Nanobody mutations at the surface of an ACB domain-containing protein

The target, an ACB domain-containing protein or one domain of it: MGLKEDFDKAAEEAKALPDNTSNDDKLSLYGLFKQATVGDNTTSRPGIFEPKGKAKWDAWDKEKGKSKEEAMQAYIDLVQSLKAKYGA

The starting nanobody: EVQLVESGGGVVQPGGSLRLSCAASGFTVSYYEMSWVRQAPGKGPEWVSWISEMGILLFYADSVKGRFTISRDNSKNTLYLQMNSLRPEDTALYYCARDAYGQYFFEFDYSSQGTLVTVSS

A model of the two together, with the target as the first chain:
């Protein structure tokens, strides 16, 4: 049972989280997913006139420095925590 | 070859509904962040909606929030925009776009040609 397999399973389970899952939690999942699949964010931060783009950029950028493997594990852990929090 | 082919445009009365489809080929739609963009006559492009790779995070322009829903069917490799409670100001050419992977946000590397939505009484 490998880390990548566990990560893929967690990603599928995250789709079952309820619609009322907070945006902060959804952004955390997004940031870890990008770090796990792409790695460090090397893109330029959007300007102050793009607040939705800024939020998702910041969510990815805060995970900078984690290896892809560390981000996969953190994503798995976060999905389990959110399933408990929201009853999924 | 990467292609995005949209359909579902047309003429509709205020308050009506339309569902736009955007069929992708040459890539797997769930591996990319995807957007719907519209351009009203005489105006520049306006971003409408966005969906993350896994579909968990969705964003909408304030002007359409609560009325439009972005979604995706991975088995058909197709992106959708459900448009409800349409208003005359929603009249525009609508196209779907793929965000450039590893690029600036809202910078698209491929887009469809567009389908016209006309909302008039």
């Amino acid at each position: 049972m490998g880390l990548k397999e566990d990560f893929d399973k967690a990603a599928e389970e995250a789709k079952a989280l309820p619609d009322n899952t907070s945006n902060d939690d959804k952004l955390s999942l997004y940031g870890l997913f990008k770090q796990a699949t792409v790695g460090d964010n090397t893109t330029s931060r959007p300007g102050i006139f793009e607040p939705k783009g800024k939020a998702k950029w910041d969510a990815w950028d805060k995970e900078k420095g984690k290896s892809k493997e560390e981000a996969m594990q953190a994503y798995i852990d976060l999905v389990q925590s959110l399933k408990a929090k929201y009853g999924a | 070859e990467v292609q995005l082919v949209e359909s579902g445009g047309g003429v509709v009365q205020p308050g009506g509904s339309l569902r736009l489809s955007c069929a992708a080929s040459g890539f797997t739609v769930s591996y990319y962040e995807m957007s719907w963009v519209r351009q009203a006559p005489g105006k520049g492009p306006e971003w409408v909606s966005w969906i993350s790779e896994m579909g968990i995070l969705l964003f909408y322009a304030d002007s359409v929030k609560g009325r439009f829903t972005i979604s995706r069917d991975n088995s058909k490799n197709t992106l959708y925009l459900q448009m409800n409670s349409l208003r005359p100001e929603d009249t525009a050419l609508y196209y779907c776009a793929r965000d450039a992977y590893g690029q600036y946000f809202f910078e698209f590397d491929y887009s469809s040609q567009g389908t016209l939505v006309t909302v008039s009484s």

The site is mostly helical, with loop residues at its edge. Target Tyr30 is surrounded by binder Glu33, Trp50, Ser52 and Leu57. Nearby, target Lys34, Lys52 and Lys56 form salt bridges with acidic binder side chains, while binder Phe105 reaches toward the loop around target Pro46.

All structures and outcomes here are computed, so each change in binding is a prediction rather than a measurement. Nanobody residues are numbered sequentially, not by an antibody scheme. Each design is built on and compared with the baseline, the best design so far.

Design 1. Q103G and F106N replace binder Gln103, which only grazes target Thr43, and binder Phe106, which just reaches target Gly53. Predicted affinity rises, and both mutations enter the baseline. Gly103 still brushes target Thr43, Asn106 has no lasting contact, and binder Tyr104 now rests against target Thr43. A more flexible, less bulky loop may let that tyrosine settle, but neither mutation can be credited alone.

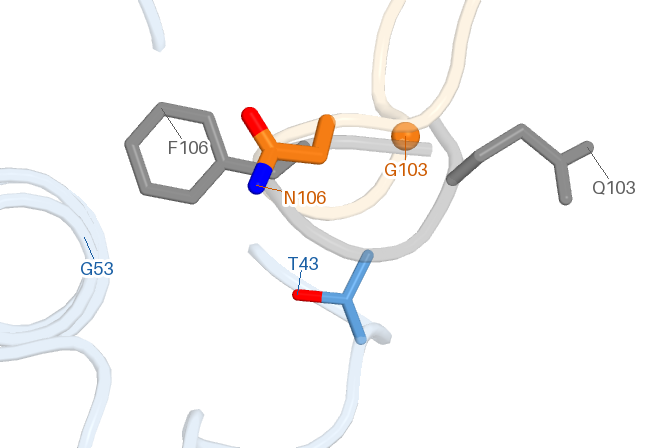
Q103G and F106N near target Thr43 and Gly53, with old side chains in gray, new ones in orange and target residues in blue. Each close-up shows one of several predicted models, with close polar atoms joined by dashes; a bond that most other predictions lack is treated as absent in the text.

Design 2. E33D is paired with I56L. Binder Glu33 lies against target Tyr30, hydrogen-bonds to it, and forms salt bridges with target Lys34 and Lys56; binder Ile56 touches target Ala14, Lys26 and Leu29. This design is predicted to bind far worse, and the model yields no reliable complex. Aspartate keeps the charge but is one carbon shorter, so it may fall short of its partners, although this pair alone cannot assign the loss.

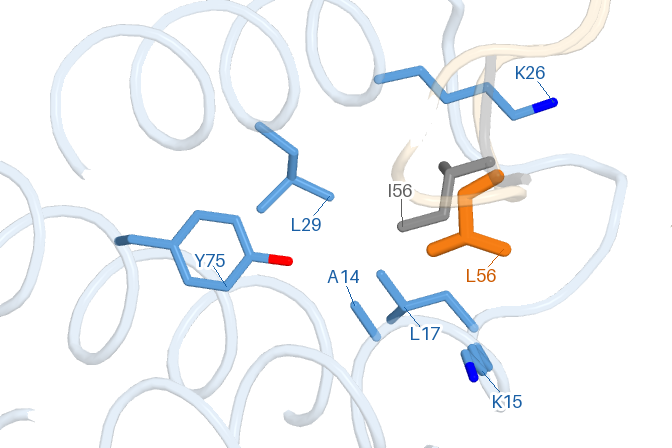
I56L among target Ala14, Lys15, Leu17, Lys26, Leu29 and Tyr75.

Design 3. E33M puts an uncharged side chain of similar length in place of the glutamate that engages target Tyr30, Lys34 and Lys56. Predicted affinity falls sharply, and the binder cannot be placed with confidence. Methionine forms no salt bridges, which suggests that the carboxylate matters here and filling the space is not enough.

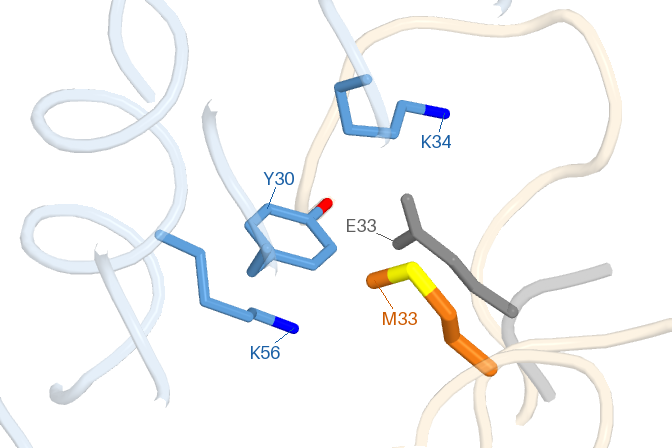
E33M beside target Tyr30, Lys34 and Lys56.

Design 4. L57T alters the binder leucine that sits against target Leu27 and Tyr30. The result is a large fall in predicted affinity, with no trustworthy structure to inspect. Threonine is shorter, more polar and branched next to the backbone, so it probably covers this hydrophobic patch poorly.

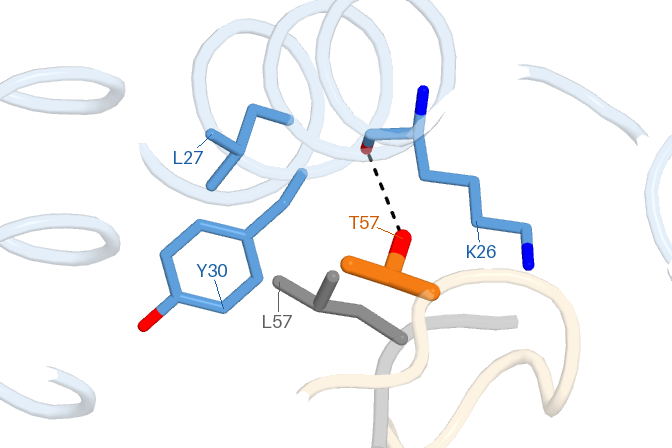
L57T beside target Lys26, Leu27 and Tyr30.

Design 5. E33D now comes with F105K. Binder Glu33 contacts target Tyr30, Lys34 and Lys56, and binder Phe105 lies over target Gly53 and Lys56. The pair is predicted to bind worse, and its position on the target is uncertain. The shorter acid may lose reach, and the new lysine may be repelled by target Lys56, but the effects cannot be separated.

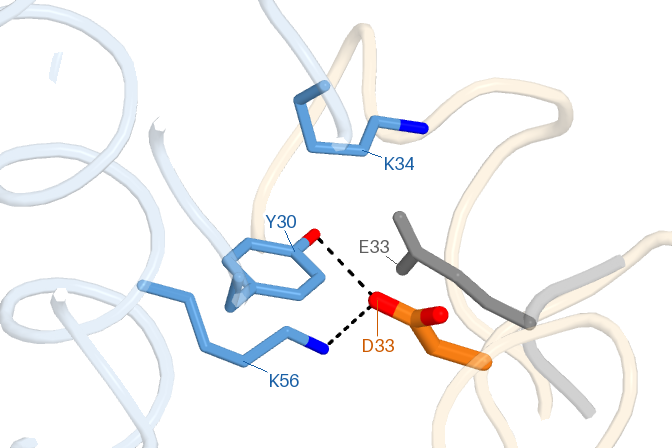
E33D beside target Tyr30, Lys34 and Lys56.

Design 6. W50Y and E53V change binder Trp50, which presses against target Tyr30 and Lys56, and binder Glu53, which touches target Phe33 and pairs with target Lys34. Predicted affinity falls steeply, and no dependable binding geometry emerges. Tyrosine offers a smaller ring surface and valine has no charge; either or both could be responsible.

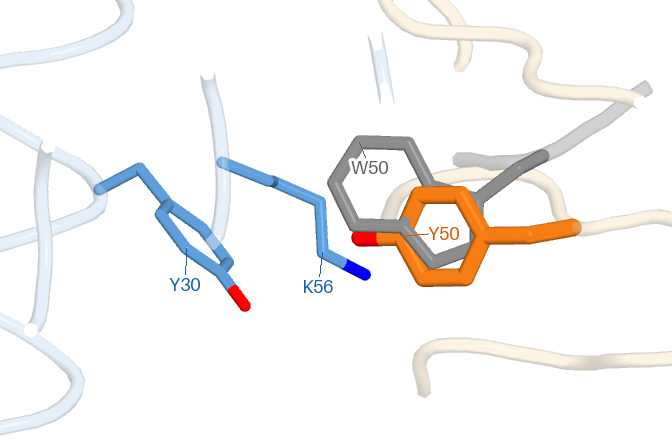
W50Y beside target Tyr30 and Lys56.

Design 7. L58K replaces a binder leucine that has no consistent contact with the target. The design is predicted to bind better and becomes the baseline. Lys58 makes no stable contact either, but binder Leu57 now reaches target Lys26 and binder Phe105 reaches target Glu50, while binder Tyr104 leaves target Thr43. The benefit appears indirect, perhaps a small shift in how the binder sits.

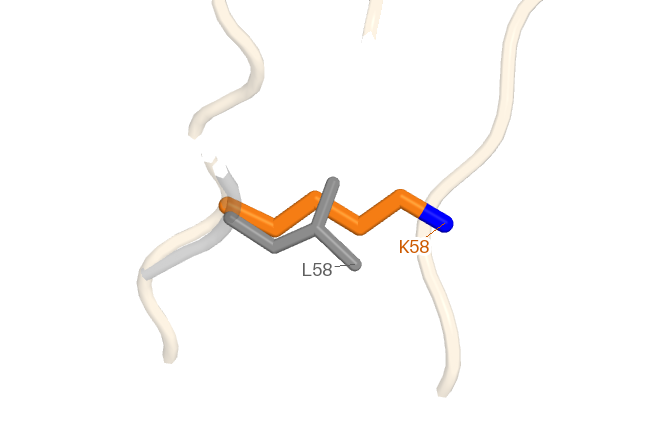
L58K, with no target residue near enough to draw.

Design 8. V29F enlarges binder Val29, which also lacks a regular partner on the target. Predicted affinity rises, so the mutation is carried forward. Phe29 gains no persistent contact, and the interface offers no explanation for the improvement.

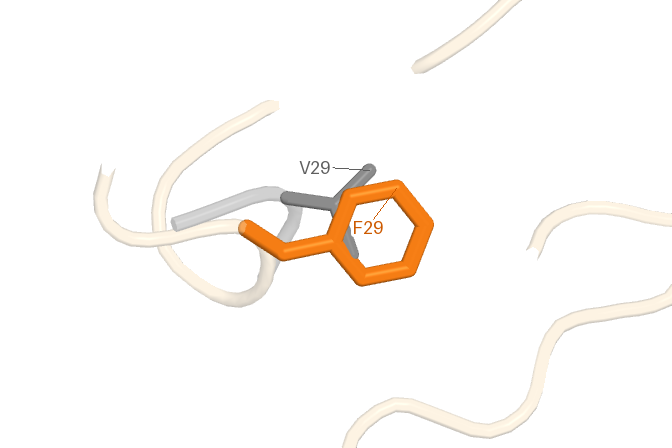
V29F, with no target residue within drawing range.

Design 9. E53D shortens the binder glutamate that touches target Phe33 and forms a salt bridge with target Lys34. Binding is predicted to be much worse. Asp53 stays against target Phe33, but the salt bridge is gone. Since the charge is unchanged, the likely cause is insufficient reach.

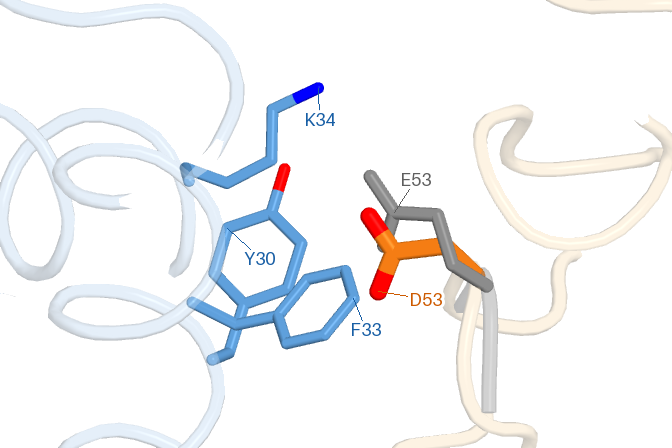
E53D beside target Tyr30, Phe33 and Lys34.

Design 10. G102E adds an acidic side chain at binder Gly102, which skims target Lys34, Val38, Thr43 and Trp60. Predicted affinity falls. Glu102 contacts target Val38 without forming a salt bridge to target Lys34, and binder Trp47 loses its contact with target Lys52. Extra bulk in this confined spot may nudge the binder out of position.

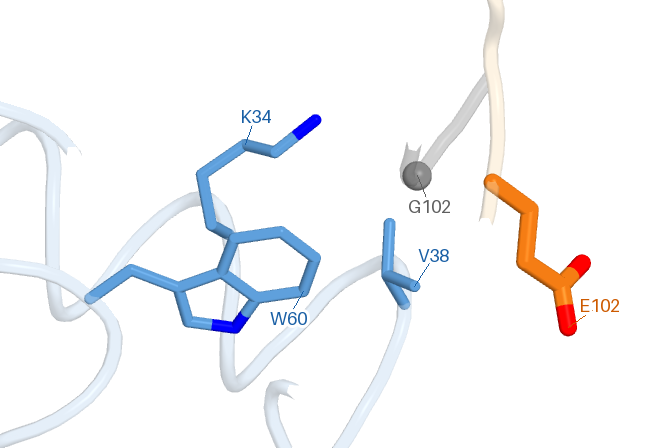
G102E beside target Lys34, Val38 and Trp60.

Design 11. L57I swaps the leucine lying on target Lys26, Leu27 and Tyr30 for its isomer. The design is predicted to bind far worse, and its modelled complex is too uncertain to interpret. Isoleucine is about as hydrophobic as leucine but, like threonine, branches next to the backbone. Shape therefore seems to matter at this position.

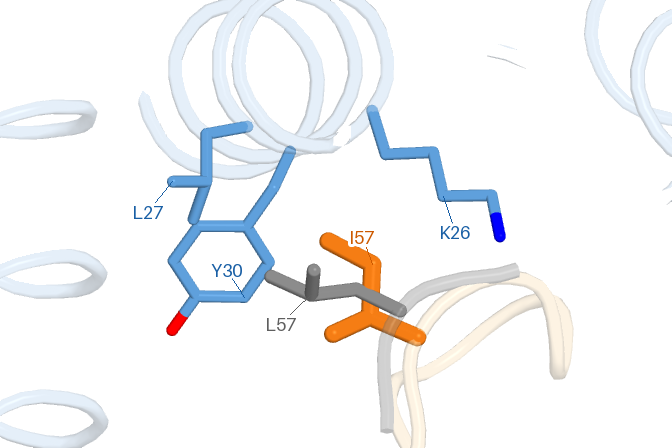
L57I beside target Lys26, Leu27 and Tyr30.

Design 12. I56L, now alone, changes a residue that touches target Ala14 and Lys26 in the current baseline. Predicted affinity is essentially unchanged, and the baseline keeps isoleucine. Leu56 still meets target Ala14, though both it and binder Leu57 lose target Lys26. This tolerance points to E33D as the main liability in design 2, with the caution that the baseline has since changed.

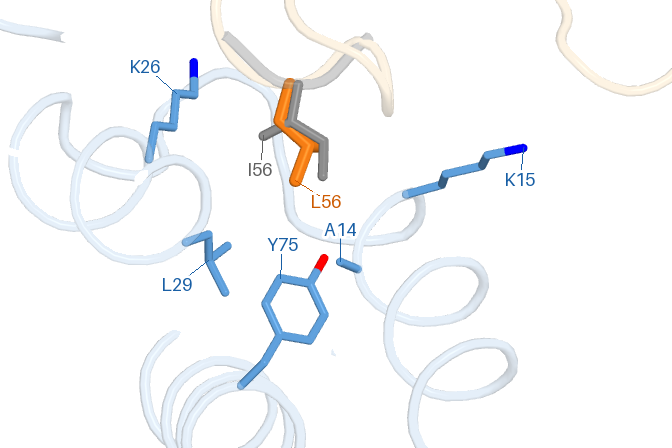
I56L among target Ala14, Lys15, Lys26, Leu29 and Tyr75.

Design 13. F105I removes the binder ring that spans target Pro46, Glu50, Gly53 and Lys56. A fall in predicted affinity follows. Ile105 retains only target Gly53 and Lys56, while binder Met54 picks up target Lys15 and binder Tyr104 regains target Thr43. Those additions apparently do not make up for the lost reach toward target Pro46 and Glu50.

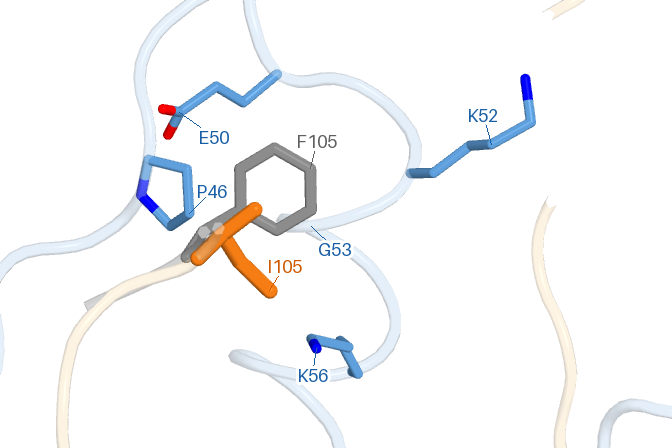
F105I beside target Pro46, Glu50, Lys52, Gly53 and Lys56.

Design 14. Y104L and F105Y alter binder Tyr104, now resting on target Ser44, and binder Phe105, which covers target Pro46, Glu50, Gly53 and Lys56. Together they are predicted to bind worse. Leu104 touches target Thr43 instead, Tyr105 keeps the same partners as phenylalanine, and binder Ile56 adds target Leu29. The contacts do not reveal the cause, which could be the missing ring at 104, the added hydroxyl at 105, or both.

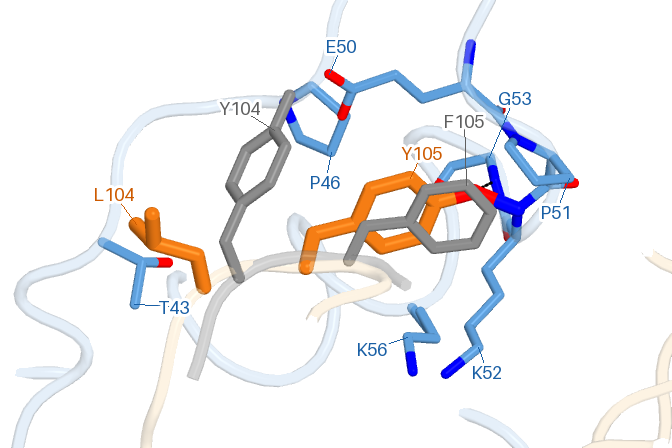
Y104L and F105Y near target Thr43, Pro46, Glu50, Pro51, Lys52, Gly53 and Lys56.

Design 15. F105R puts a positive charge in place of the ring lying on target Pro46, Glu50, Gly53 and Lys56. Predicted affinity falls. Arg105 finds no stable partner, even with target Glu50 nearby. Losing the hydrophobic ring is a plausible cause, possibly compounded by repulsion from target Lys52 and Lys56.

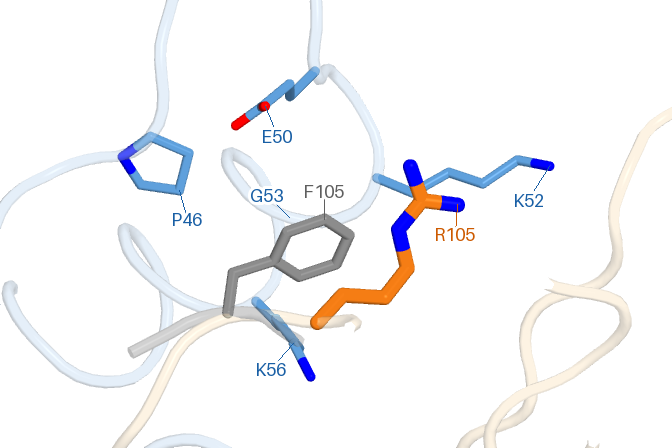
F105R beside target Pro46, Glu50, Lys52, Gly53 and Lys56.

Design 16. L57Y introduces an aromatic ring where binder leucine meets target Lys26, Leu27 and Tyr30. Predicted affinity falls by a wide margin, and the model settles on no convincing arrangement. Tyrosine may be too large. Taken with threonine and isoleucine, it suggests a space closely fitted to leucine.

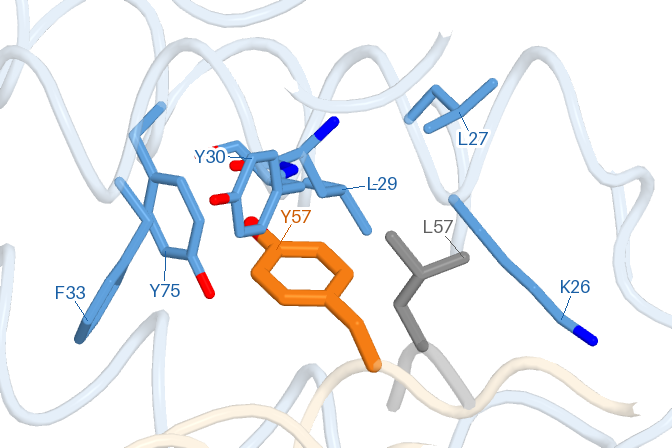
L57Y among target Lys26, Leu27, Leu29, Tyr30, Phe33 and Tyr75.

The best design overall is design 8, carrying V29F, L58K, Q103G and F106N: EVQLVESGGGVVQPGGSLRLSCAASGFTFSYYEMSWVRQAPGKGPEWVSWISEMGILKFYADSVKGRFTISRDNSKNTLYLQMNSLRPEDTALYYCARDAYGGYFNEFDYSSQGTLVTVSS

It is predicted to bind far better than the start, with moderate confidence in the modelled interface.

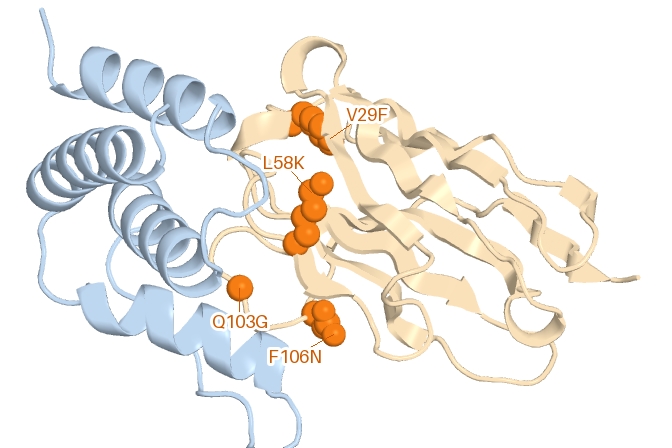
The final complex, with the target in pale blue, the binder in pale orange and side chains that differ from the start as orange spheres.

Against this target, the predictions favor acids long enough to reach its lysines: binder Glu33 for target Lys34 and Lys56, with a hydrogen bond to target Tyr30, and binder Glu53 for target Lys34. They also favor closely fitted hydrophobic side chains, namely leucine at binder position 57 against target Leu27 and Tyr30, and phenylalanine at 105 between target Pro46 and Lys56. Binder position 56 accepts isoleucine or leucine.

Binder Trp50 is sensible to keep, although it is never changed alone. Binder Trp47, Phe59, Tyr60 and Asp62 engage target Lys52 in the model, but their preferences are untested. The predicted gains come from positions with little or no direct contact: Phe29, Lys58, and Gly103 together with Asn106 on the binder. The predictions argue against shortening or neutralizing the interface glutamates, reshaping Leu57, placing glutamate at 102, or trading the ring at 105 for a smaller or positively charged side chain.